Sequence changes at the interface of an antibody Fv and an HxlR-type helix-turn-helix protein

The target was an HTH hxlR-type domain-containing protein from Alphaproteobacteria; the chain shown may be one domain of it. Proteins of the HxlR type are typically DNA-binding transcriptional regulators.

Target sequence: MTYQPKRAPLEPCPVEEVLSIIGGKWKARILLLTSLGHETFSALGKMLPDAPDQVLATQLKALVDDGMLTKSAPTSVNGAGARYALTTDGQSMMTLLDSISDWGMARLEAKGHGWIPPGEKAA

The binder was an antibody Fv, a VH paired with a VL. Residues were numbered sequentially along each chain shown, not by an antibody scheme.

Starting design: VH: EVQLEQSGAELMKPGASVKISCKATGYGSSALNIEWIKQRPGHSLEWIGEIILFLGFAYYNEKVKGKVTFTADASSNTAYMQLSSLTSEDSAVYYCARYENRGEYWGQGTTLTVSS VL: DIELTQSPATLSVTPGDSVSLSCRASQSIGSGLHWYQQKSHESPRLLIKYTDESLSGIPSRFSGSGSGTDFTLSINSVETEDFGVYFCQQSMDIPRTFGGGTKLDIK

This is the structural model for those sequences.
């Protein structure tokens, strides 16, 4: 017997729609890196070394399914990687993420927290 | 109208360290993302790496491992590249560059000369 | 690392000539190849992105073509302002890499 819960979810507010797309550890990072020209699985993996390959693949698929990225077929039958590119909606989402980042940085600064990249400031 | 303004030319002795700056102006976003490129006289361009301040992350070309350190100051919109243990091989023009909306902005370059 | 080999190293031409500059990648890079111009004492300037995509403000006499491992920058009717060095660059993988350059000289 297949179990199907009949409990209706809450009606999402507009903010919850955005959070459902970009929520979690990786999706905002992937969108930013894609906007900076890191558009292949190999390049994204190198720029996100803490994301296991299976996790990265799942996150990329979710962003494609949510309409933030397109995935092009490889350009060569010899196995050149697919290119993930921002859609128009993805570019609009980056504008929102820029604003969110501005707010977050200002808030951390007001609390007296310095922002320092991990392990990169020791020199 | 983003502009990248680099610090001036440096004349250094072997074994010293130097820090090159790249200040972004004409820009209001907190997302300071800077690439660094080296060009030796008579040689091509070499990608050194990238700092992505938004992510607290820096990636270095394997070829410069241990030579280069990236830092940044978000409050002044300035990225820095420090080169250590200088040799004559480090004599080059160093560029900073930024991708934005699939366009590219380049600094004017900083000439580093390392000589006895 | 993906190597890019440019040829010729130097190309001497008269204004009005049409030229083609070659870039060969050590492995397939799809369409992920870009072309830069660098004039003496200047920073590089992006001319063509993703093999053949035009950019605003770049004269239409510049065009790109190619696929897989072999790419070409074409300049139709060279003008005196076009003399300088031309680099190809790939963005398919990290590290990003550049070709050795082709110097376009006046004959």
């Amino acid at each position: 017997m297949t179990y199907q819960p009949k409990r209706a979810p809450l009606e999402p507010c507009p903010v919850e729609e955005v959070l459902s797309i970009i929520g979690g550890k990786w999706k905002a990072r992937i969108l930013l890196l894609t906007s900076l020209g890191h558009e292949t699985f190999s390049a994204l993996g190198k720029m996100l070394p803490d994301a296991p390959d299976q996790v990265l693949a799942t996150q990329l698929k979710a962003l494609v399914d949510d309409g933030m990225l397109t995935k092009s077929a490889p350009t060569s039958v010899n196995g050149a990687g697919a290119r993930y590119a921002l859609t128009t909606d993805g570019q609009s989402m980056m504008t929102l993420l820029d604003s969110i980042s501005d707010w977050g940085m200002a808030r951390l600064e007001a609390k007296g927290h310095g922002w320092i990249p991990p392990g990169e400031k020791a020199a | 109208e983003v502009q990248l303004e680099q610090s001036g030319a440096e004349l250094m002795k072997p074994g010293a360290s130097v820090k090159i700056s790249c200040k972004a102006t004409g820009y209001g976003s907190s997302a300071l993302n800077i690439e660094w490129i080296k060009q030796r006289p008579g040689h091509s361009l070499e990608w050194i790496g990238e700092i992505i301040l938004f992510l607290g992350f820096a990636y270095y070309n394997e070829k410069v491992k241990g030579k280069v350190t990236f830092t940044a100051d978000a409050s002044s919109n300035t990225a820095y590249m420090q080169l250590s243990s200088l040799t004559s091989e480090d004599s080059a023009v160093y560029y900073c560059a930024r991708y934005e909306n699939r366009g590219e902005y380049w600094g004017q370059g900083t000439t580093l000369t390392v000589s006895s | 690392d993906i190597e890019l080999t440019q040829s010729p190293a130097t190309l001497s031409v008269t204004p009005g000539d049409s030229v083609s500059l070659s870039c060969r990648a050590s492995q397939s890079i799809g369409s992920g190849l870009h072309w830069y111009q660098q004039k003496s004492h200047e920073s590089p300037r992006l001319l063509i992105k993703y093999t053949d995509e035009s950019l605003s403000g770049i004269p239409s006499r510049f065009s790109g073509s190619g696929s897989g491992t072999d790419f070409t920058l074409s300049i139709n009717s060279v003008e005196t302002e076009d003399f300088g060095v031309y680099f190809c660059q790939q963005s398919m993988d990290i590290p990003r890499t550049f070709g050795g350059g082709t110097k376009l000289d006046i004959k």

In the starting model, VH supplied most of the nonpolar contact. Its second CDR lay along a greasy stretch of the target: L55 met R29, L32 and L33, F54 met L32 and S101, I52 met L36, and L53 reached W115 and P117. F57 rested on M47 and P49, and Y59 also covered M47. Around this core, the S30 side chain hydrogen-bonded to D102, N33 lay against L36, and E50 hydrogen-bonded to H38. R102 paired with E39 but sat near the like-charged R83. VL held the other edge, where Y50 hydrogen-bonded to E39 and lay against E39 and R83, D93 engaged S42 and K46, and I94 covered A43 and K46. M92 and I94 also used their backbones to bond T40 and K46, and the R96 side chain reached the backbone of L36.

All structures and binding outcomes below were computed, with no laboratory measurement behind them. Each mutant was compared with the template, the best design up to that point, and replaced it only on a predicted gain.

1. The first mutant combined Y to G at VH position 59 with Y to F at VL position 50. VH Y59 had covered target M47; VL Y50 had hydrogen-bonded to E39 while resting on E39 and R83. The result was a large predicted loss, and the template stayed. G59 had no lasting target contact, whereas F50 kept its place against E39 and R83 but, without a hydroxyl, lost the hydrogen bond. The likely reason was the loss of side-chain surface over M47, although the pair did not separate the two mutations.

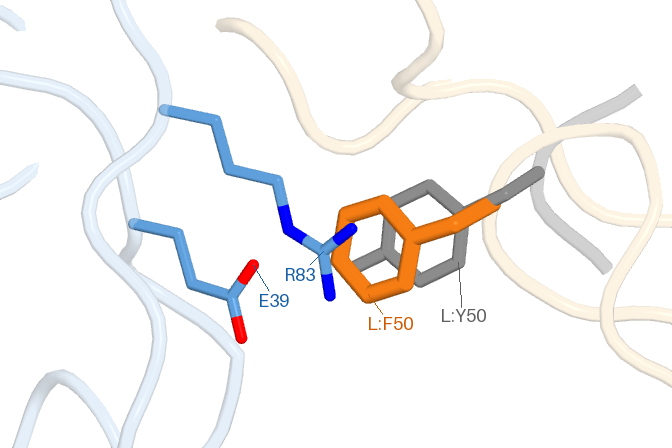
Close-up of Y to F at VL position 50, with the old side chain in gray, the new one in orange and target residues E39 and R83 in blue. In every panel, a dashed line is a polar contact in that particular model; a bond that most other predictions lack is treated as absent in the text.

2. Position 59 of VH was changed again, this time from Y to E, together with S to A at VL position 31. The tyrosine had the same contact with M47 as before, and VL S31 only grazed T75. This mutant also underperformed in silico by a wide margin, leaving the template unchanged. E59 still touched M47, A31 had no lasting contact, and VL M92 moved off G81. A charged carboxylate was probably a poor substitute for an aromatic ring against methionine, but the contacts alone did not account for so large a drop.

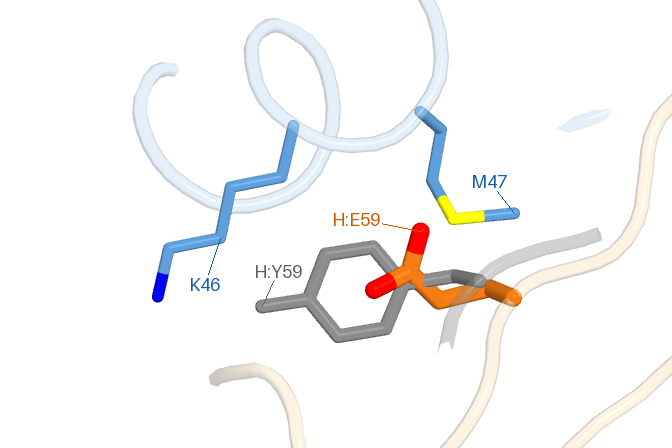
Close-up of Y to E at VH position 59, with target residues K46 and M47.

3. This mutant carried N to L at VH position 101 and M to E at VL position 92. N101 had made no lasting contact with the target. M92 had rested on T40 and G81, and its backbone had hydrogen-bonded to T40. The outcome was a predicted gain, so both mutations entered the template. L101 now lay against S35, L86 and Q91, while E92 kept the backbone bond to T40 but gave up the side-chain packing. VL I94 also reached M47. A nonpolar side chain meeting L86 was a plausible source of the gain, though the share due to each mutation remained unresolved.

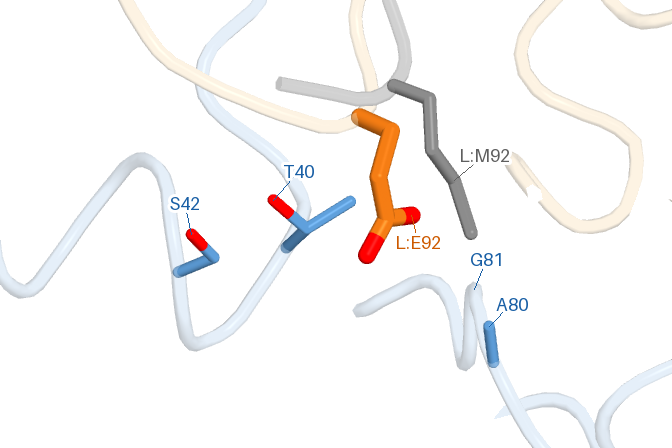
Close-up of M to E at VL position 92, with target residues T40, S42, A80 and G81.

4. Both mutations here fell in VL: S to T at position 28 and R to M at position 96. S28 had skimmed S76 and A80, and the R96 side chain had hydrogen-bonded to the backbone of L36 and G37. No predicted change followed, and the template was retained. T28 settled against S76, but M96 held no lasting contact. Methionine could not replace arginine's hydrogen bonds, so the level result suggested either that those bonds counted for little or that the threonine offset their loss.

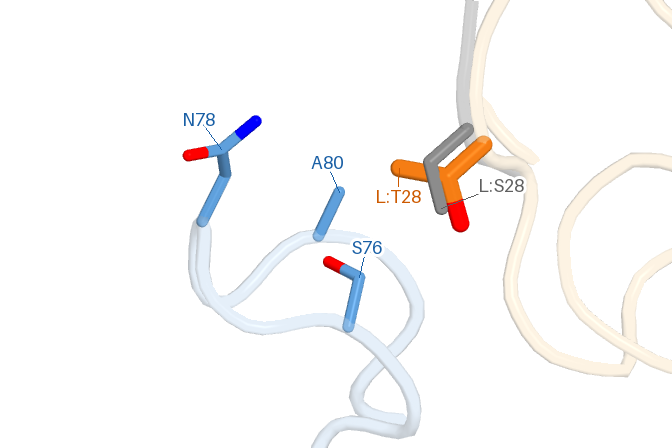
Close-up of S to T at VL position 28, with target residues S76, N78 and A80.

5. Next came F to L at VH position 57 with S to A at VL position 28. F57 had covered M47 and P49, and S28 had lightly met S76 and A80. In silico, the mutant was level with the template, which stayed in place. L57 made only slight contact with M47 and P118, A28 lay against N78, and VH T71 gained contact with G119. Leucine was still nonpolar, which may have suited this greasy patch well enough despite the thinner contact.

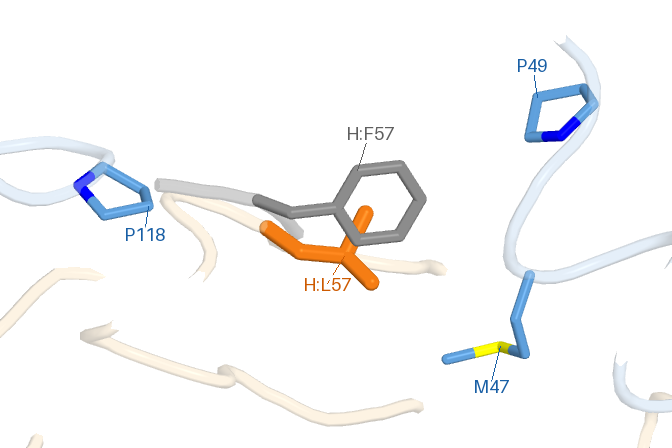
Close-up of F to L at VH position 57, with target residues M47, P49 and P118.

6. Two VL positions were then altered, Y to Q at 50 and I to A at 94. Y50 had hydrogen-bonded to E39 and rested on E39 and R83; I94 had covered A43, K46 and M47, with a backbone hydrogen bond to K46. The mutant showed a predicted loss and was not carried forward. Q50 preserved the bond to E39 and the contact with R83. A94 kept its backbone bond but touched only K46. The shorter alanine, which no longer reached A43 or M47, was the likelier cause, although the two mutations were made together.

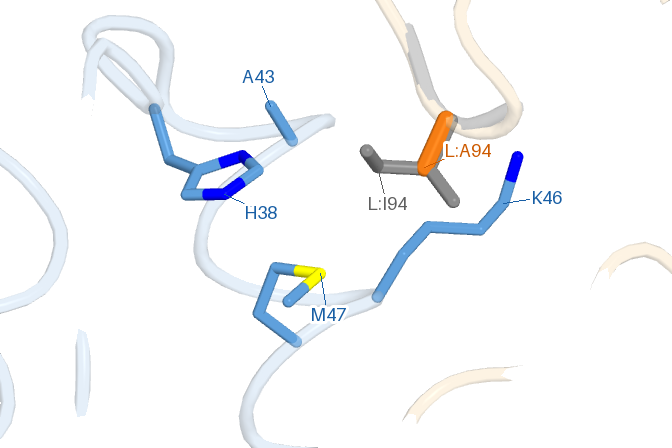
Close-up of I to A at VL position 94, with target residues H38, A43, K46 and M47.

7. Two VH mutations followed, F to Y at position 57 and L to I at position 101. F57 had rested on M47 and P49, and L101 on S35, L86 and Q91. The prediction showed no meaningful difference, so the template stood. The Y57 side chain hydrogen-bonded to the backbone of M47 and still covered that residue, but left P49. I101 held L86 and Q91 and lost S35. Both replacements kept substantial nonpolar surface, which probably explained the tolerance.

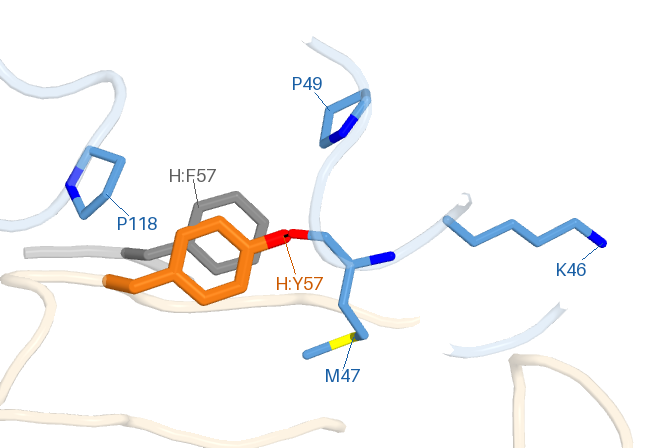
Close-up of F to Y at VH position 57, with target residues K46, M47, P49 and P118.

8. In this mutant, E became Q at VH position 50 and S at VL position 92. The VH E50 side chain had hydrogen-bonded to H38, and the VL E92 backbone had bonded to T40. Again there was no predicted change, and neither mutation was adopted. Q50 retained the bond to H38, and S92 retained the backbone bond to T40. Neither negative charge appeared essential, plausibly because both recorded hydrogen bonds survived.

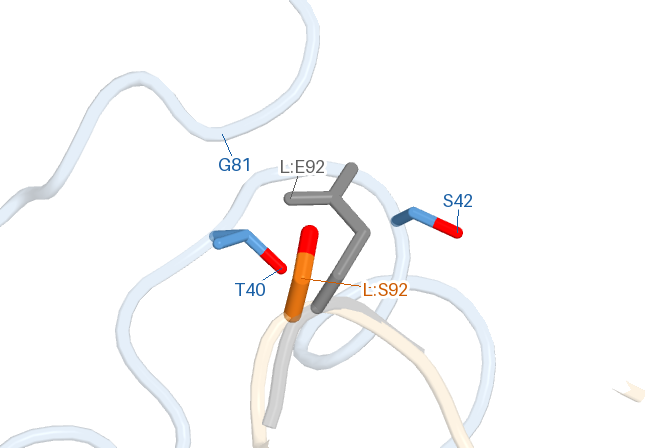
Close-up of E to S at VL position 92, with target residues T40, S42 and G81.

9. The mutations were L to I at VH position 55 and S to A at VL position 31. L55 had lain against R29, L32 and L33; S31 had only brushed T75. The mutant matched the template in silico without displacing it. I55 kept R29 and L32 but let go of L33, and A31 made no lasting contact. Isoleucine is as greasy as leucine, which may be why the exchange cost so little.

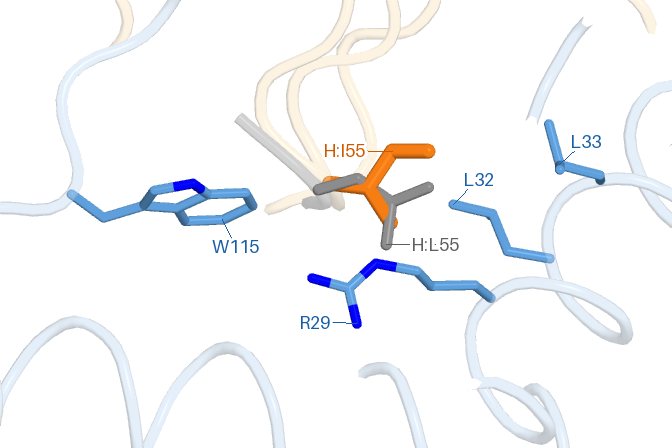
Close-up of L to I at VH position 55, with target residues R29, L32, L33 and W115.

10. Here E became R at VH position 100, and I became L at VL position 94. E100 had made no lasting contact; I94 had covered A43, K46 and M47 and used its backbone to bond K46. This mutant outperformed the template in silico, and both mutations were carried forward. R100 hydrogen-bonded to S35, lay against S35 and L36, and formed a salt bridge with D98. L94 reproduced every contact of the isoleucine. VH L101 gained a backbone-to-backbone hydrogen bond with S35 but lost L86, and VH Y99 left S35. Placing a positive charge by D98 was the likelier reason, though it was not tested alone.

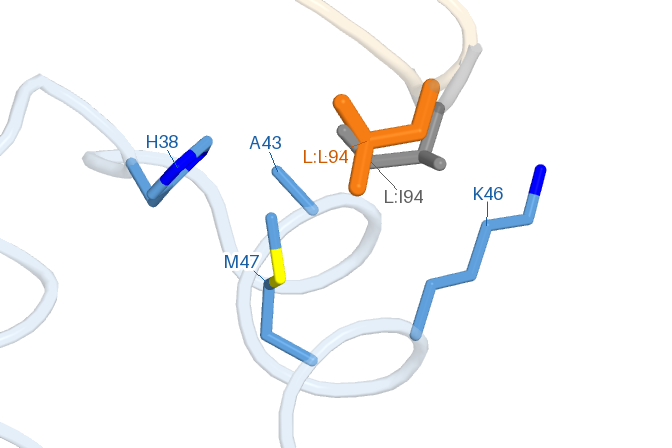
Close-up of I to L at VL position 94, with target residues H38, A43, K46 and M47.

11. Four mutations were made together: S to H at VH position 30, Y to L at VH position 99, S to Q at VL position 91 and E to Q at VL position 92. S30 had bonded to D102 through both backbone and side chain, Y99 had rested on L36 and G37, S91 had grazed T40, and E92 had joined its backbone to T40 and its side chain to the backbone of G81. A predicted loss resulted, and the template was kept. H30 touched D98 and D102 with a bond to the latter, L99 only skimmed L36, Q91 engaged G37, and Q92 kept just the T40 bond. R100 lost its contacts with S35 and its salt bridge to D98, which R102 took over. The displacement of R100 offered a plausible reason, but no single mutation could be blamed.

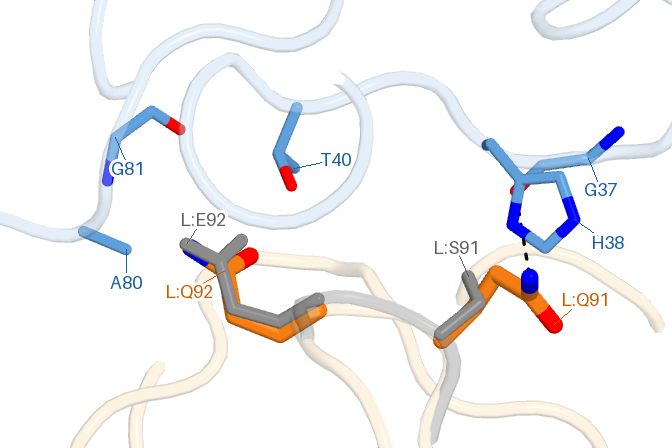
Close-up of E to Q at VL position 92 and S to Q at VL position 91, with target residues G37, H38, T40, A80 and G81.

12. Another four-part mutant, entirely in VH, carried A to V at position 31, L to F at 32, G to N at 56 and G to E at 103. A31 had skimmed D102, and G56 had lightly met W115 and P117; L32 and G103 had made no lasting contact. The outcome was a predicted gain, and all four mutations joined the template. V31 lay against L32 and D98. N56 rested on W115, and its side chain hydrogen-bonded to the backbone of I116. F32 and E103 still did not touch the target. S30 and F54 gained contact with D102 and L36 respectively, while F54 left S101 and VL R96 lost its bond to L36. The added contacts at V31 and N56 were consistent with the gain, but the four contributions were not separated.

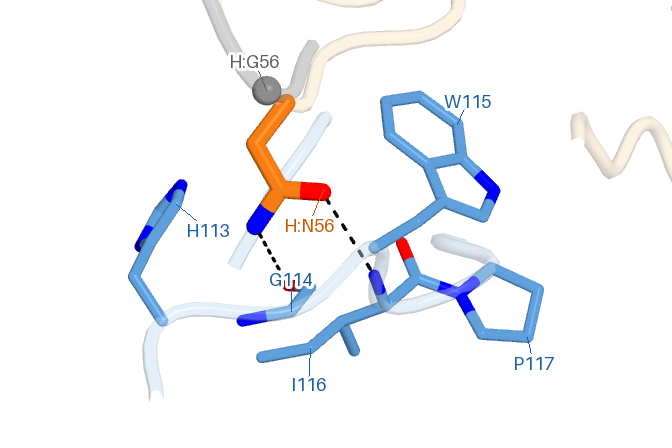
Close-up of G to N at VH position 56, with target residues H113, G114, W115, I116 and P117.

13. The VH mutations N to T at position 33 and Y to G at position 99 were tested together. N33 had rested on L36, and Y99 on L36 and G37. Prediction put the mutant level with the template, which remained. T33 still met L36, but G99 merely grazed S35 and L36; I52 also lost L36, and L101 lost M94. The contacts did not explain why so much lost packing carried no penalty.

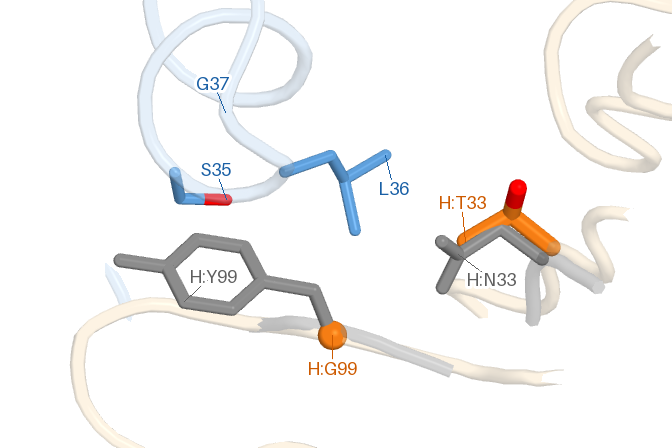
Close-up of Y to G at VH position 99 and N to T at VH position 33, with target residues S35, L36 and G37.

14. VL Y50 was again changed to Q, now with R to K at VL position 96. Y50 had bonded to E39 and rested on E39 and R83, and the R96 side chain had bonded to the backbone of G37. There was no predicted change, so the template persisted. Q50 kept the E39 bond and the R83 contact, while K96 only skimmed H38. A polar side chain that could still bond E39 was apparently sufficient at position 50 in this setting.

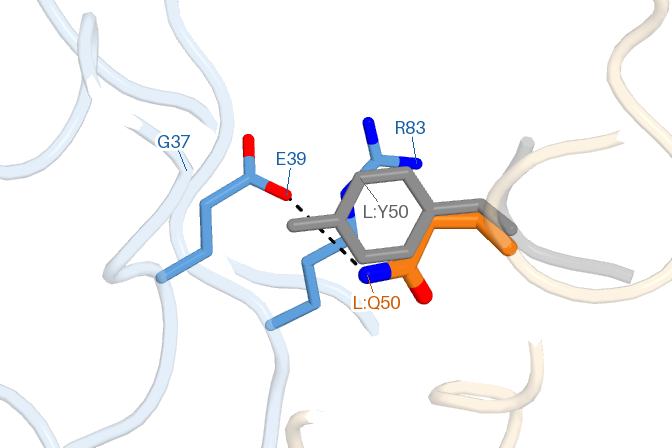
Close-up of Y to Q at VL position 50, with target residues G37, E39 and R83.

15. This mutant joined N to Y at VH position 33 with S to T at VL position 91. N33 had lain against L36, and S91 had barely met T40. It underperformed the template in silico and was set aside. Y33 still covered L36, T91 gained backbone and side-chain hydrogen bonds to R83, and VL R96 regained its bond to the backbone of L36. VH S30, however, lost its bonds to S101 and one to the backbone of D102. The larger tyrosine may have disturbed nearby S30, outweighing the new VL bonds.

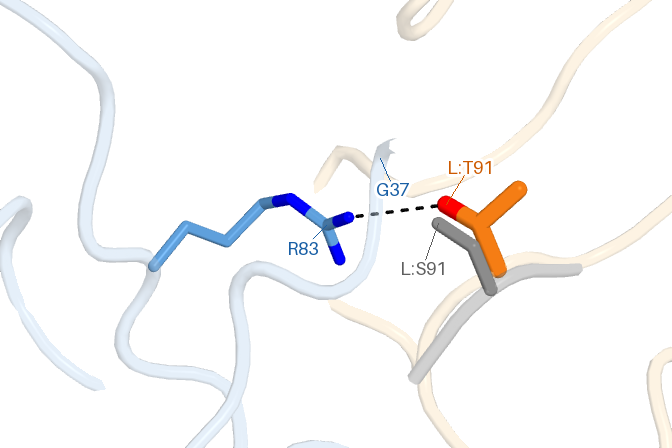
Close-up of S to T at VL position 91, with target residues G37 and R83.

16. Finally, S became T at VH position 30 and F became Y at VH position 57. S30 had hydrogen-bonded to S101 and D102 and rested on D102 and M105; F57 had covered M47 and P49. The mutant and template were predicted to be equivalent, and the template was unchanged. T30 reproduced all the serine's contacts. Y57 kept M47 and P49, added P118 and bonded through its side chain to the backbone of K46, while VL S28 lost its bond to T75. Threonine's retained hydroxyl probably made it a fair stand-in for serine.

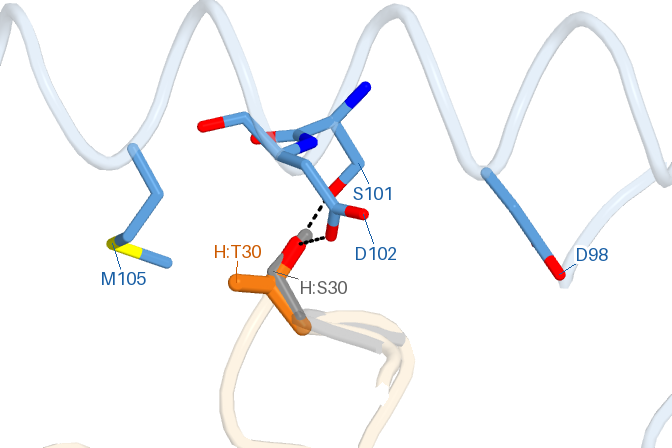
Close-up of S to T at VH position 30, with target residues D98, S101, D102 and M105.

The best design overall was therefore the template established in paragraph 12, with a large predicted gain over the start. It carried A31V, L32F, G56N, E100R, N101L and G103E in VH, and M92E and I94L in VL.

Final design: VH: EVQLEQSGAELMKPGASVKISCKATGYGSSVFNIEWIKQRPGHSLEWIGEIILFLNFAYYNEKVKGKVTFTADASSNTAYMQLSSLTSEDSAVYYCARYRLREEYWGQGTTLTVSS VL: DIELTQSPATLSVTPGDSVSLSCRASQSIGSGLHWYQQKSHESPRLLIKYTDESLSGIPSRFSGSGSGTDFTLSINSVETEDFGVYFCQQSEDLPRTFGGGTKLDIK

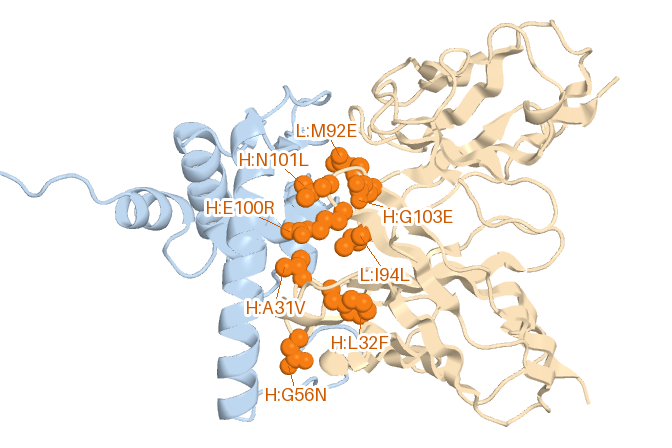
The whole final complex, with the target in pale blue, the binder in pale orange and the side chains that differ from the start as orange spheres.

What this target wanted from a binder, as far as the predictions showed, was a greasy VH surface framed by well-placed polar groups. Over M47, they favored an aromatic tyrosine at VH position 59; glycine and glutamate both accompanied large losses. Neighboring position 57 was more forgiving, accepting phenylalanine, tyrosine or leucine, and position 55 accepted leucine or isoleucine against R29 and L32. At VH position 101, leucine or isoleucine suited the area around L86 and Q91. In VL, position 94 favored a branched nonpolar side chain long enough to cover A43, K46 and M47, with alanine probably too short.

The polar requirements were more specific in some places than in others. Arginine at VH position 100 matched D98 and S35, and asparagine at VH position 56 suited W115 and the backbone of I116, though both arrived with other mutations. Serine or threonine at VH position 30 served S101 and D102. At VL position 50, tyrosine or glutamine could bond E39. VL position 96 tolerated arginine, lysine or methionine, and VL position 92 tolerated serine as well as glutamate, so neither appeared to demand one particular side chain.

The predictions advised against removing the aromatic ring at VH position 59, shortening VL position 94, or making changes that pulled VH R100 or S30 from their partners. Tyrosine at VH position 33 also deserved caution, with the doubt that it was tested only alongside a VL mutation.